Interviewer: This site on an HxlR family transcriptional regulator mixes greasy helical surfaces with exposed arginines. How does a binder cover the first while accommodating the second?

The target sequence is: MTARRSQPARSAPRPGRPVRGSATGRPVMAVFDLLGRRWVLRIVWELHVAATPLTFRELRSACDGISSSVLTRRLHELADACLLTHVGDGYALTATGEGLVVGMQPILEWSRAWSRELAGRGRSSITGDVTAVRPPRR

The starting minibinder, 86 residues long, is: NKSKGDFSEEFERLLKEGAKIARKAFKWFRKKGMSSLSAAIAALLFIMFFFAAAFGDDDDEDEWDEFMDRIWDIAMELAEEDIKNQ

Structure prediction before any mutation:
Amino acid sequence: MTARRSQPARSAPRPGRPVRGSATGRPVMAVFDLLGRRWVLRIVWELHVAATPLTFRELRSACDGISSSVLTRRLHELADACLLTHVGDGYALTATGEGLVVGMQPILEWSRAWSRELAGRGRSSITGDVTAVRPPRR
Amino acid sequence: NKSKGDFSEEFERLLKEGAKIARKAFKWFRKKGMSSLSAAIAALLFIMFFFAAAFGDDDDEDEWDEFMDRIWDIAMELAEEDIKNQ
Repeated sequence: MTARRSQPARSAPRPGRPVRGSATGRPVMAVFDLLGRRWVLRIVWELHVAATPLTFRELRSACDGISSSVLTRRLHELADACLLTHVGDGYALTATGEGLVVGMQPILEWSRAWSRELAGRGRSSITGDVTAVRPPRR
Repeated sequence: NKSKGDFSEEFERLLKEGAKIARKAFKWFRKKGMSSLSAAIAALLFIMFFFAAAFGDDDDEDEWDEFMDRIWDIAMELAEEDIKNQ
């Protein structure tokens, strides 16, 4: 029986539950598991947008609402995945991490286009939340 | 924490808002020429990116996981409905 049980694209949306609960051993599933962790994509974006190394404090501030313990854990996870590294007393994406941003370009382009559209029409409640996402209620 | 399986009115509001944004993003990606499935995955990734700050601290890891499960199902529904309407 050849393993057609899950194609990467079809499996990722539906077997995303295996990504959440277990590793399947395929490289794309490991990457998707990491990307689905809270804050991961946001941290990658903020390091890319800054274009210079950010200190822990600067990155925490850019990721409004993240706790220090969560940020520390995410940074270790991202460093272990070779997506970022220390530069001086800060953090920067590696070449591999910048490669991930290339794969994120469609969603970054959407974000910019959507922000422009909503700024031109007045804001919806979710757009206001999105452009000025508030800290979680704690 | 809330009891297991019970999520607040705030969670349901965030889910409704996430679904709304995912649908808008999906339509945009479809207009850019992405397939139904690729557009759904891109919309899901955008929600992962955008909603990180909407949830509470470490105490809400279960809520984040449930939110992502629910958004995943919505994204798949978008792709399936899109395919049926082709």

Designer: Its first two helices lay mostly hydrophobic side chains against the target, and its third adds salt bridges. All structures and binding effects here are computed predictions, not measurements.

Interviewer: Does A53S+D65N improve or worsen binding?

Designer: Binder A53, in helix 2, grazes the region around target W39, and D65, in helix 3, pairs with target R20. The mutant is predicted to be neutral and is set aside. S53 settles against target W39, which gains a hydrogen bond from binder D58, perhaps offsetting the lost salt bridge.

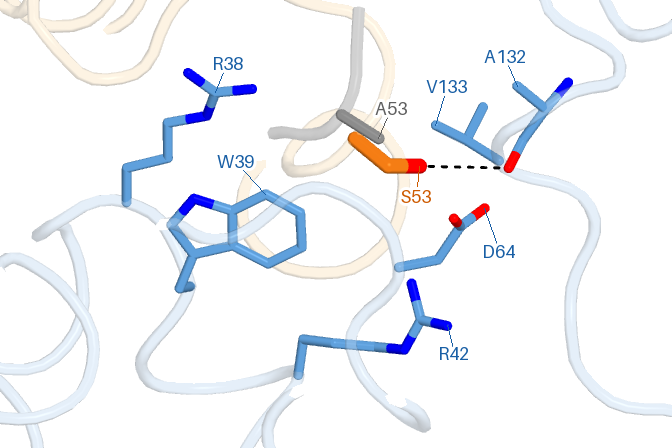
A53S beside target R38 and W39, with the old side chain gray, the new one orange and target residues blue. In every panel, a dashed line is a polar contact in that particular model; the text goes by what most predictions agree on, which may be fewer bonds.

Interviewer: L45, in helix 2, rests on target F32 and I107. In which direction does L45Y push binding?

Designer: Predicted binding stays put, so leucine stays. Tyrosine adds target L35, but binder F29 and F46 lose target I107, apparently an even trade.

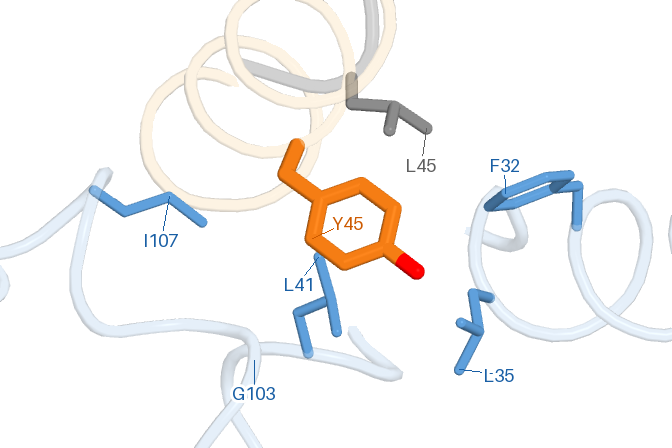
L45Y near target F32, L35 and I107.

Interviewer: Does M48E+A52I reduce affinity?

Designer: In helix 2, M48 covers target F32 and G36, while A52 meets target W39 and hydrogen-bonds through its backbone to target R38. Predicted affinity falls sharply. No reliable pose emerges; buried charge or crowding could be responsible.

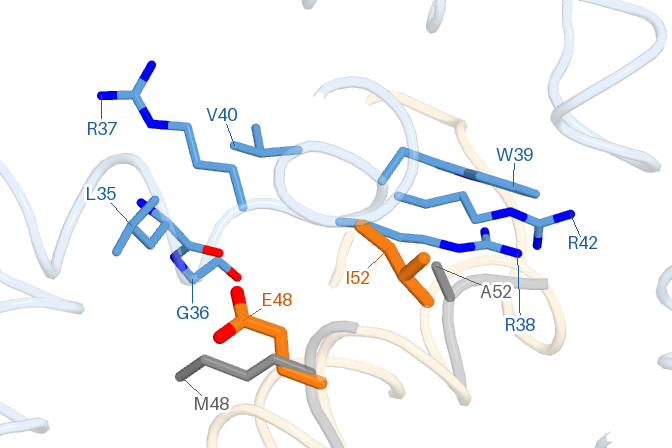
M48E+A52I overlaid on the earlier pose, near target G36, R38 and W39.

Interviewer: Does K32Y+G56W bind more tightly or more loosely?

Designer: K32, in helix 1, pairs with target E109, and loop residue G56 brushes target R38. The prediction is much looser binding, with no dependable pose. Losing the salt bridge or the flexible glycine might explain it.

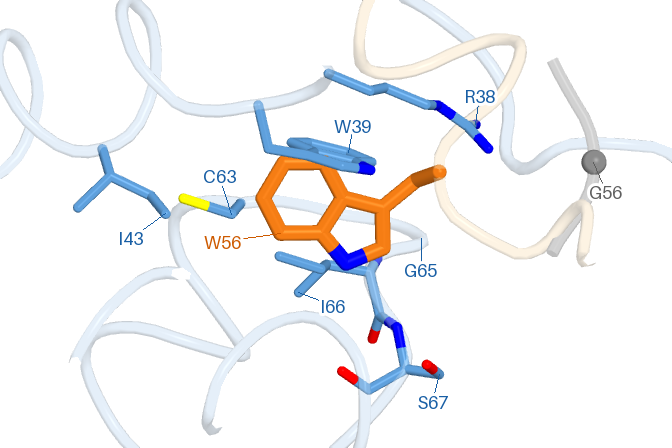
G56W overlaid on the earlier pose, near target R38 and W39.

Interviewer: Tell me what F55Y+E80F does to affinity.

Designer: The backbone of loop residue F55 bonds to target R38; E80, in helix 3, has no stable partner. The pair lowers predicted affinity, and the pose is too uncertain to say why. The start remains the working design.

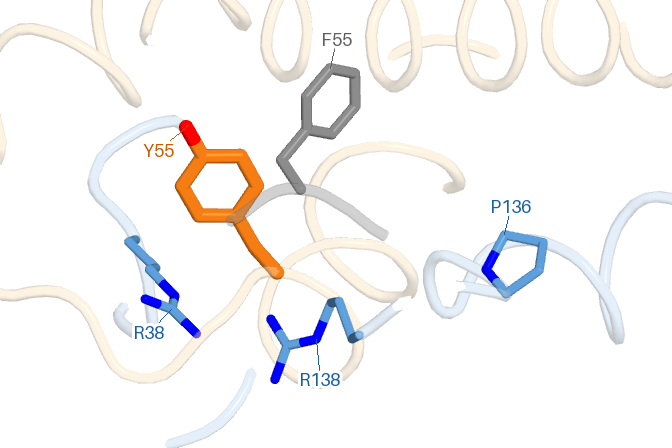
F55Y near target R38, P136 and R138.

Interviewer: M68, in helix 3, skims target R20. Does M68R bind less well?

Designer: No, it is predicted to bind far better, and becomes the working design. R68 lies against target G36, and binder F49 and F50 gain target M104 and P135, respectively. The shifted fit may outweigh repulsion from nearby target R14.

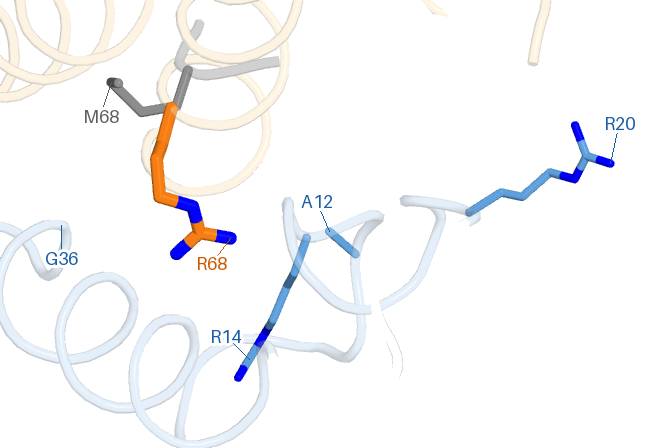
M68R near target R14, R20 and G36.

Interviewer: W28, in helix 1, spans target E109, W110 and A113. Does W28T improve or worsen binding?

Designer: It worsens predicted binding. Threonine hydrogen-bonds to target W110 but leaves the other two, suggesting that the bond cannot replace a broad ring.

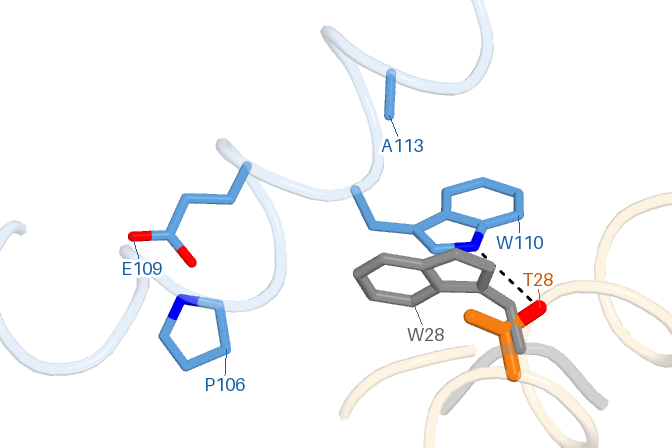
W28T near target E109, W110 and A113.

Interviewer: Which way does W28F+F50I push binding?

Designer: W28 covers that same patch, and F50, in helix 2, meets target W114, V133 and P135. Predicted binding goes down. F28 keeps only target W110 and I50 meets only target V130, so either smaller footprint could contribute.

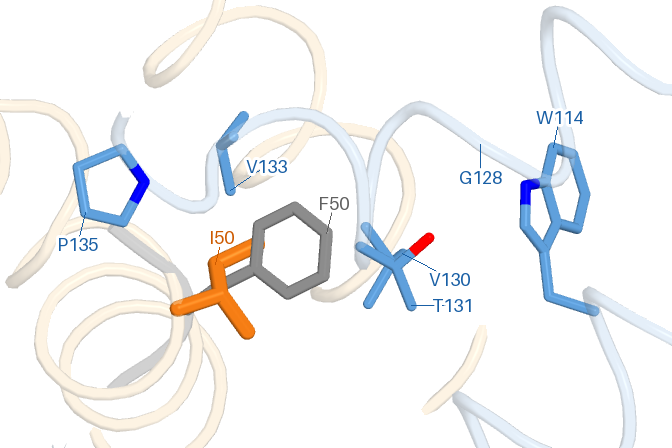
F50I near target W114, V130 and V133.

Interviewer: Does W28F+F55V reduce affinity?

Designer: This changes the ring over target W110 and the loop residue bonded to target R38. Predicted affinity drops steeply. The pose shifts, yet both positions keep their partners, so the contacts don't explain the loss.

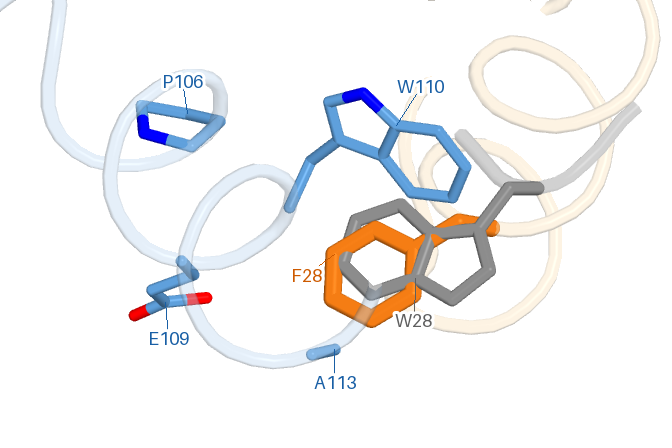
W28F near target E109, W110 and A113.

Interviewer: Is F29Y+L44W tighter or looser than the working design?

Designer: F29, in helix 1, touches target P106, I107 and W110; L44, in helix 2, has no lasting contact. The mutant is predicted to be tighter, and both substitutions carry forward. Y29 hydrogen-bonds to the backbone of target P106, while W44 reaches target F32 and G36. Either the bond or the added burial could help.

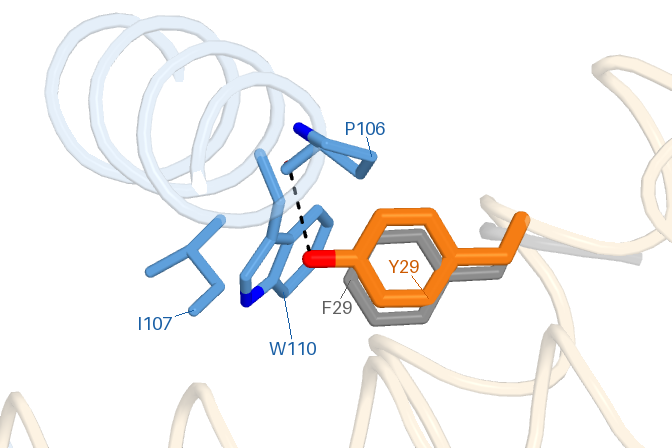
F29Y near target P106, I107 and W110.

Interviewer: F50 now contacts target W114, V130 and V133. What does F50R do to affinity?

Designer: It leaves predicted affinity about unchanged and isn't kept. Arginine retains target V130, perhaps using its hydrocarbon stem while its charge stays exposed.

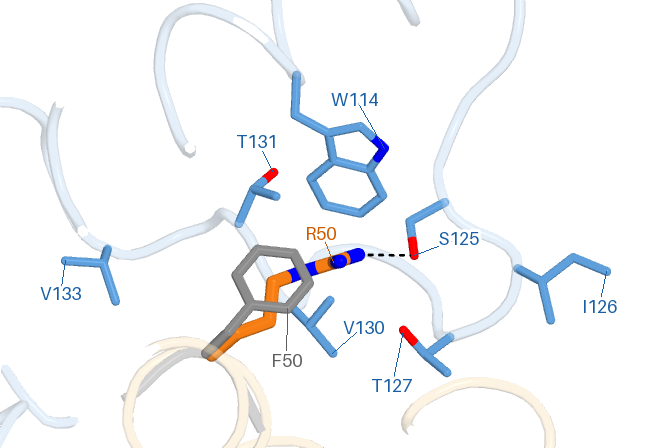
F50R near target W114, V130 and V133.

Interviewer: R68 sits against target G36, close to the like charge of target R20. Does R68T bind less well?

Designer: Yes, according to the prediction. Threonine hardly reaches target G36, so reach seems to matter more than relieving repulsion.

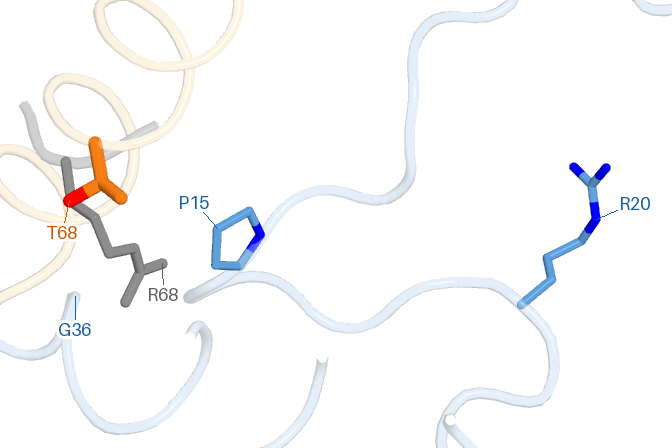
R68T near target R20 and G36.

Interviewer: Does A25L+E61L improve or worsen binding?

Designer: A25, in helix 1, faces target W110, and E61, in helix 3, forms salt bridges with target R73 and R74. Predicted binding worsens. L25 keeps its partner, but L61 loses the bridges and the pose moves. Lost charge pairing and added bulk are both plausible causes.

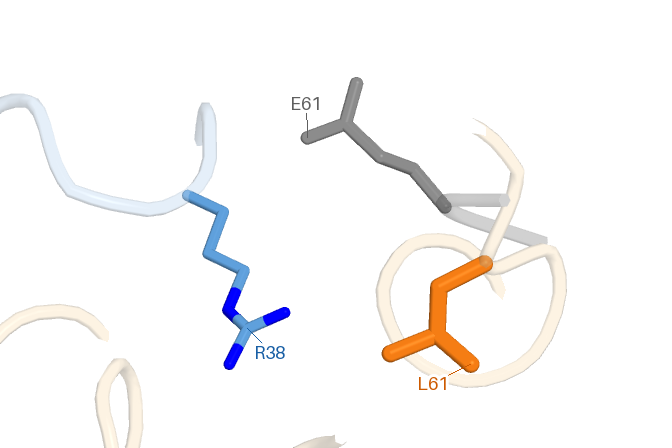
E61L near target R38, with the old binder overlaid on the new pose.

Interviewer: In which direction does Y29M+W64E push binding?

Designer: Y29 bonds to the target backbone at P106; W64, in helix 3, does so at G36 and leans on target R38. Predicted binding goes far down, leaving no trustworthy pose. Neither new side chain can donate those hydrogen bonds, which may be why.

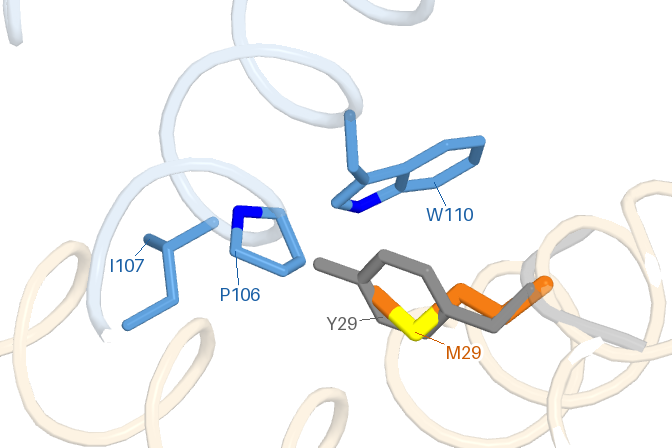
Y29M overlaid on the earlier pose, near target P106, I107 and W110.

Interviewer: With F50 still on target W114, V130 and V133, does F50Y reduce affinity?

Designer: No, computed affinity seems steady, and phenylalanine stays. Tyrosine trades target V130 for target A132 and R134, suggesting an accommodating patch.

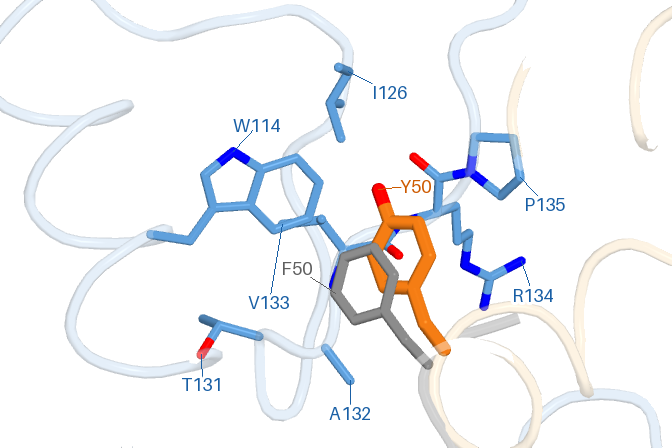
F50Y near target W114, A132, V133 and R134.

Interviewer: A25 lies against target W110. Does A25E bind more tightly or more loosely?

Designer: More loosely, as modelled. Glutamate pairs with target R138, but binder I21, K24 and W28 lose target W114, W110 and E109, respectively. A larger residue here probably displaces helix 1.

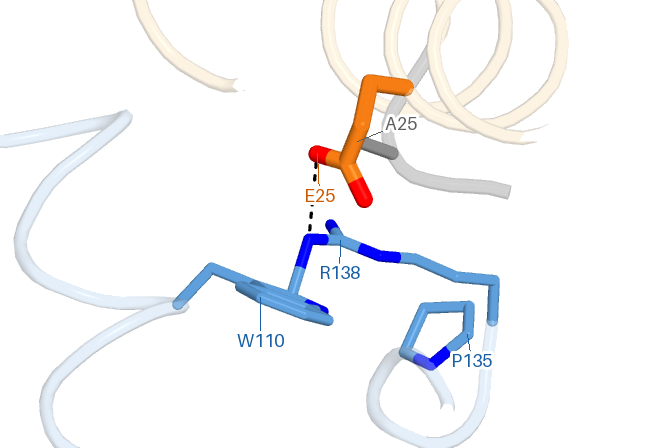
A25E near target W110 and R138.

Interviewer: Tell me what A42Y+A52P does to affinity.

Designer: In helix 2, A42 just reaches target I107, and A52 engages target R38 and W39. The pair raises predicted affinity and is kept. Y42 covers target P106 and I107 and bonds to the backbone of target G103. P52 preserves alanine's contacts and adds packing against target R38. Either may help by filling space.

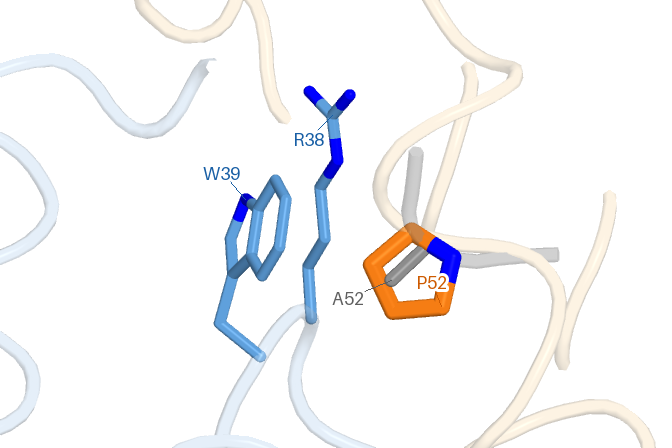
A52P near target R38 and W39.

Interviewer: Which design ranks best overall?

Designer: The one carrying F29Y+A42Y+L44W+A52P+M68R. It is predicted to bind far better than the start, with a confidently modelled interface.

Its sequence is: NKSKGDFSEEFERLLKEGAKIARKAFKWYRKKGMSSLSAAIYAWLFIMFFFPAAFGDDDDEDEWDEFRDRIWDIAMELAEEDIKNQ

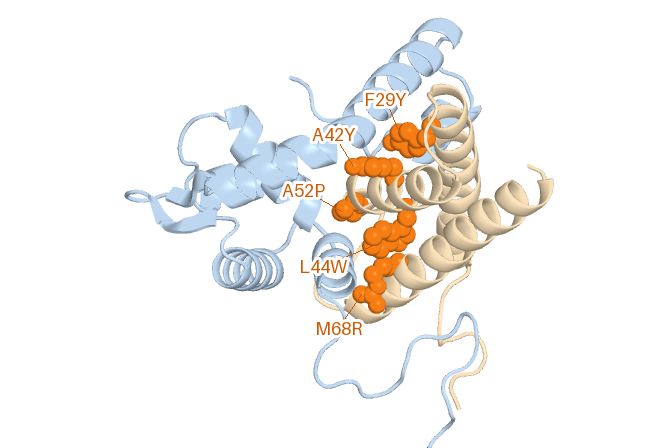
The final complex, with the target pale blue, the binder pale orange and side chains that differ from the start as orange spheres.

Interviewer: What does this target want from a binder?

Designer: The predictions favor a broad hydrophobic face edged with hydrogen bonds. In helix 1, that means a large W28 and a small A25 against target W110. In helix 2, binder L45, F46, M48 and F49 form the core. Binder Y29, Y42 and W64 combine aromatic packing with bonds to the target backbone, though Y29 is supported only together with W44, and Y42 only together with P52.

Around the target's arginines, they favor backbone bonds from binder positions 52 and 55 to target R38, and probably an acid at binder 61. The clearest single gain is binder R68 reaching target G36, despite the positive charge nearby.

Binder position 50 tolerates arginine or tyrosine. The predictions argue against enlarging A25 or shrinking W28 or R68 and, less certainly because the substitutions come in pairs, against acids at 48 or 64 and altering the loop at 55 or 56.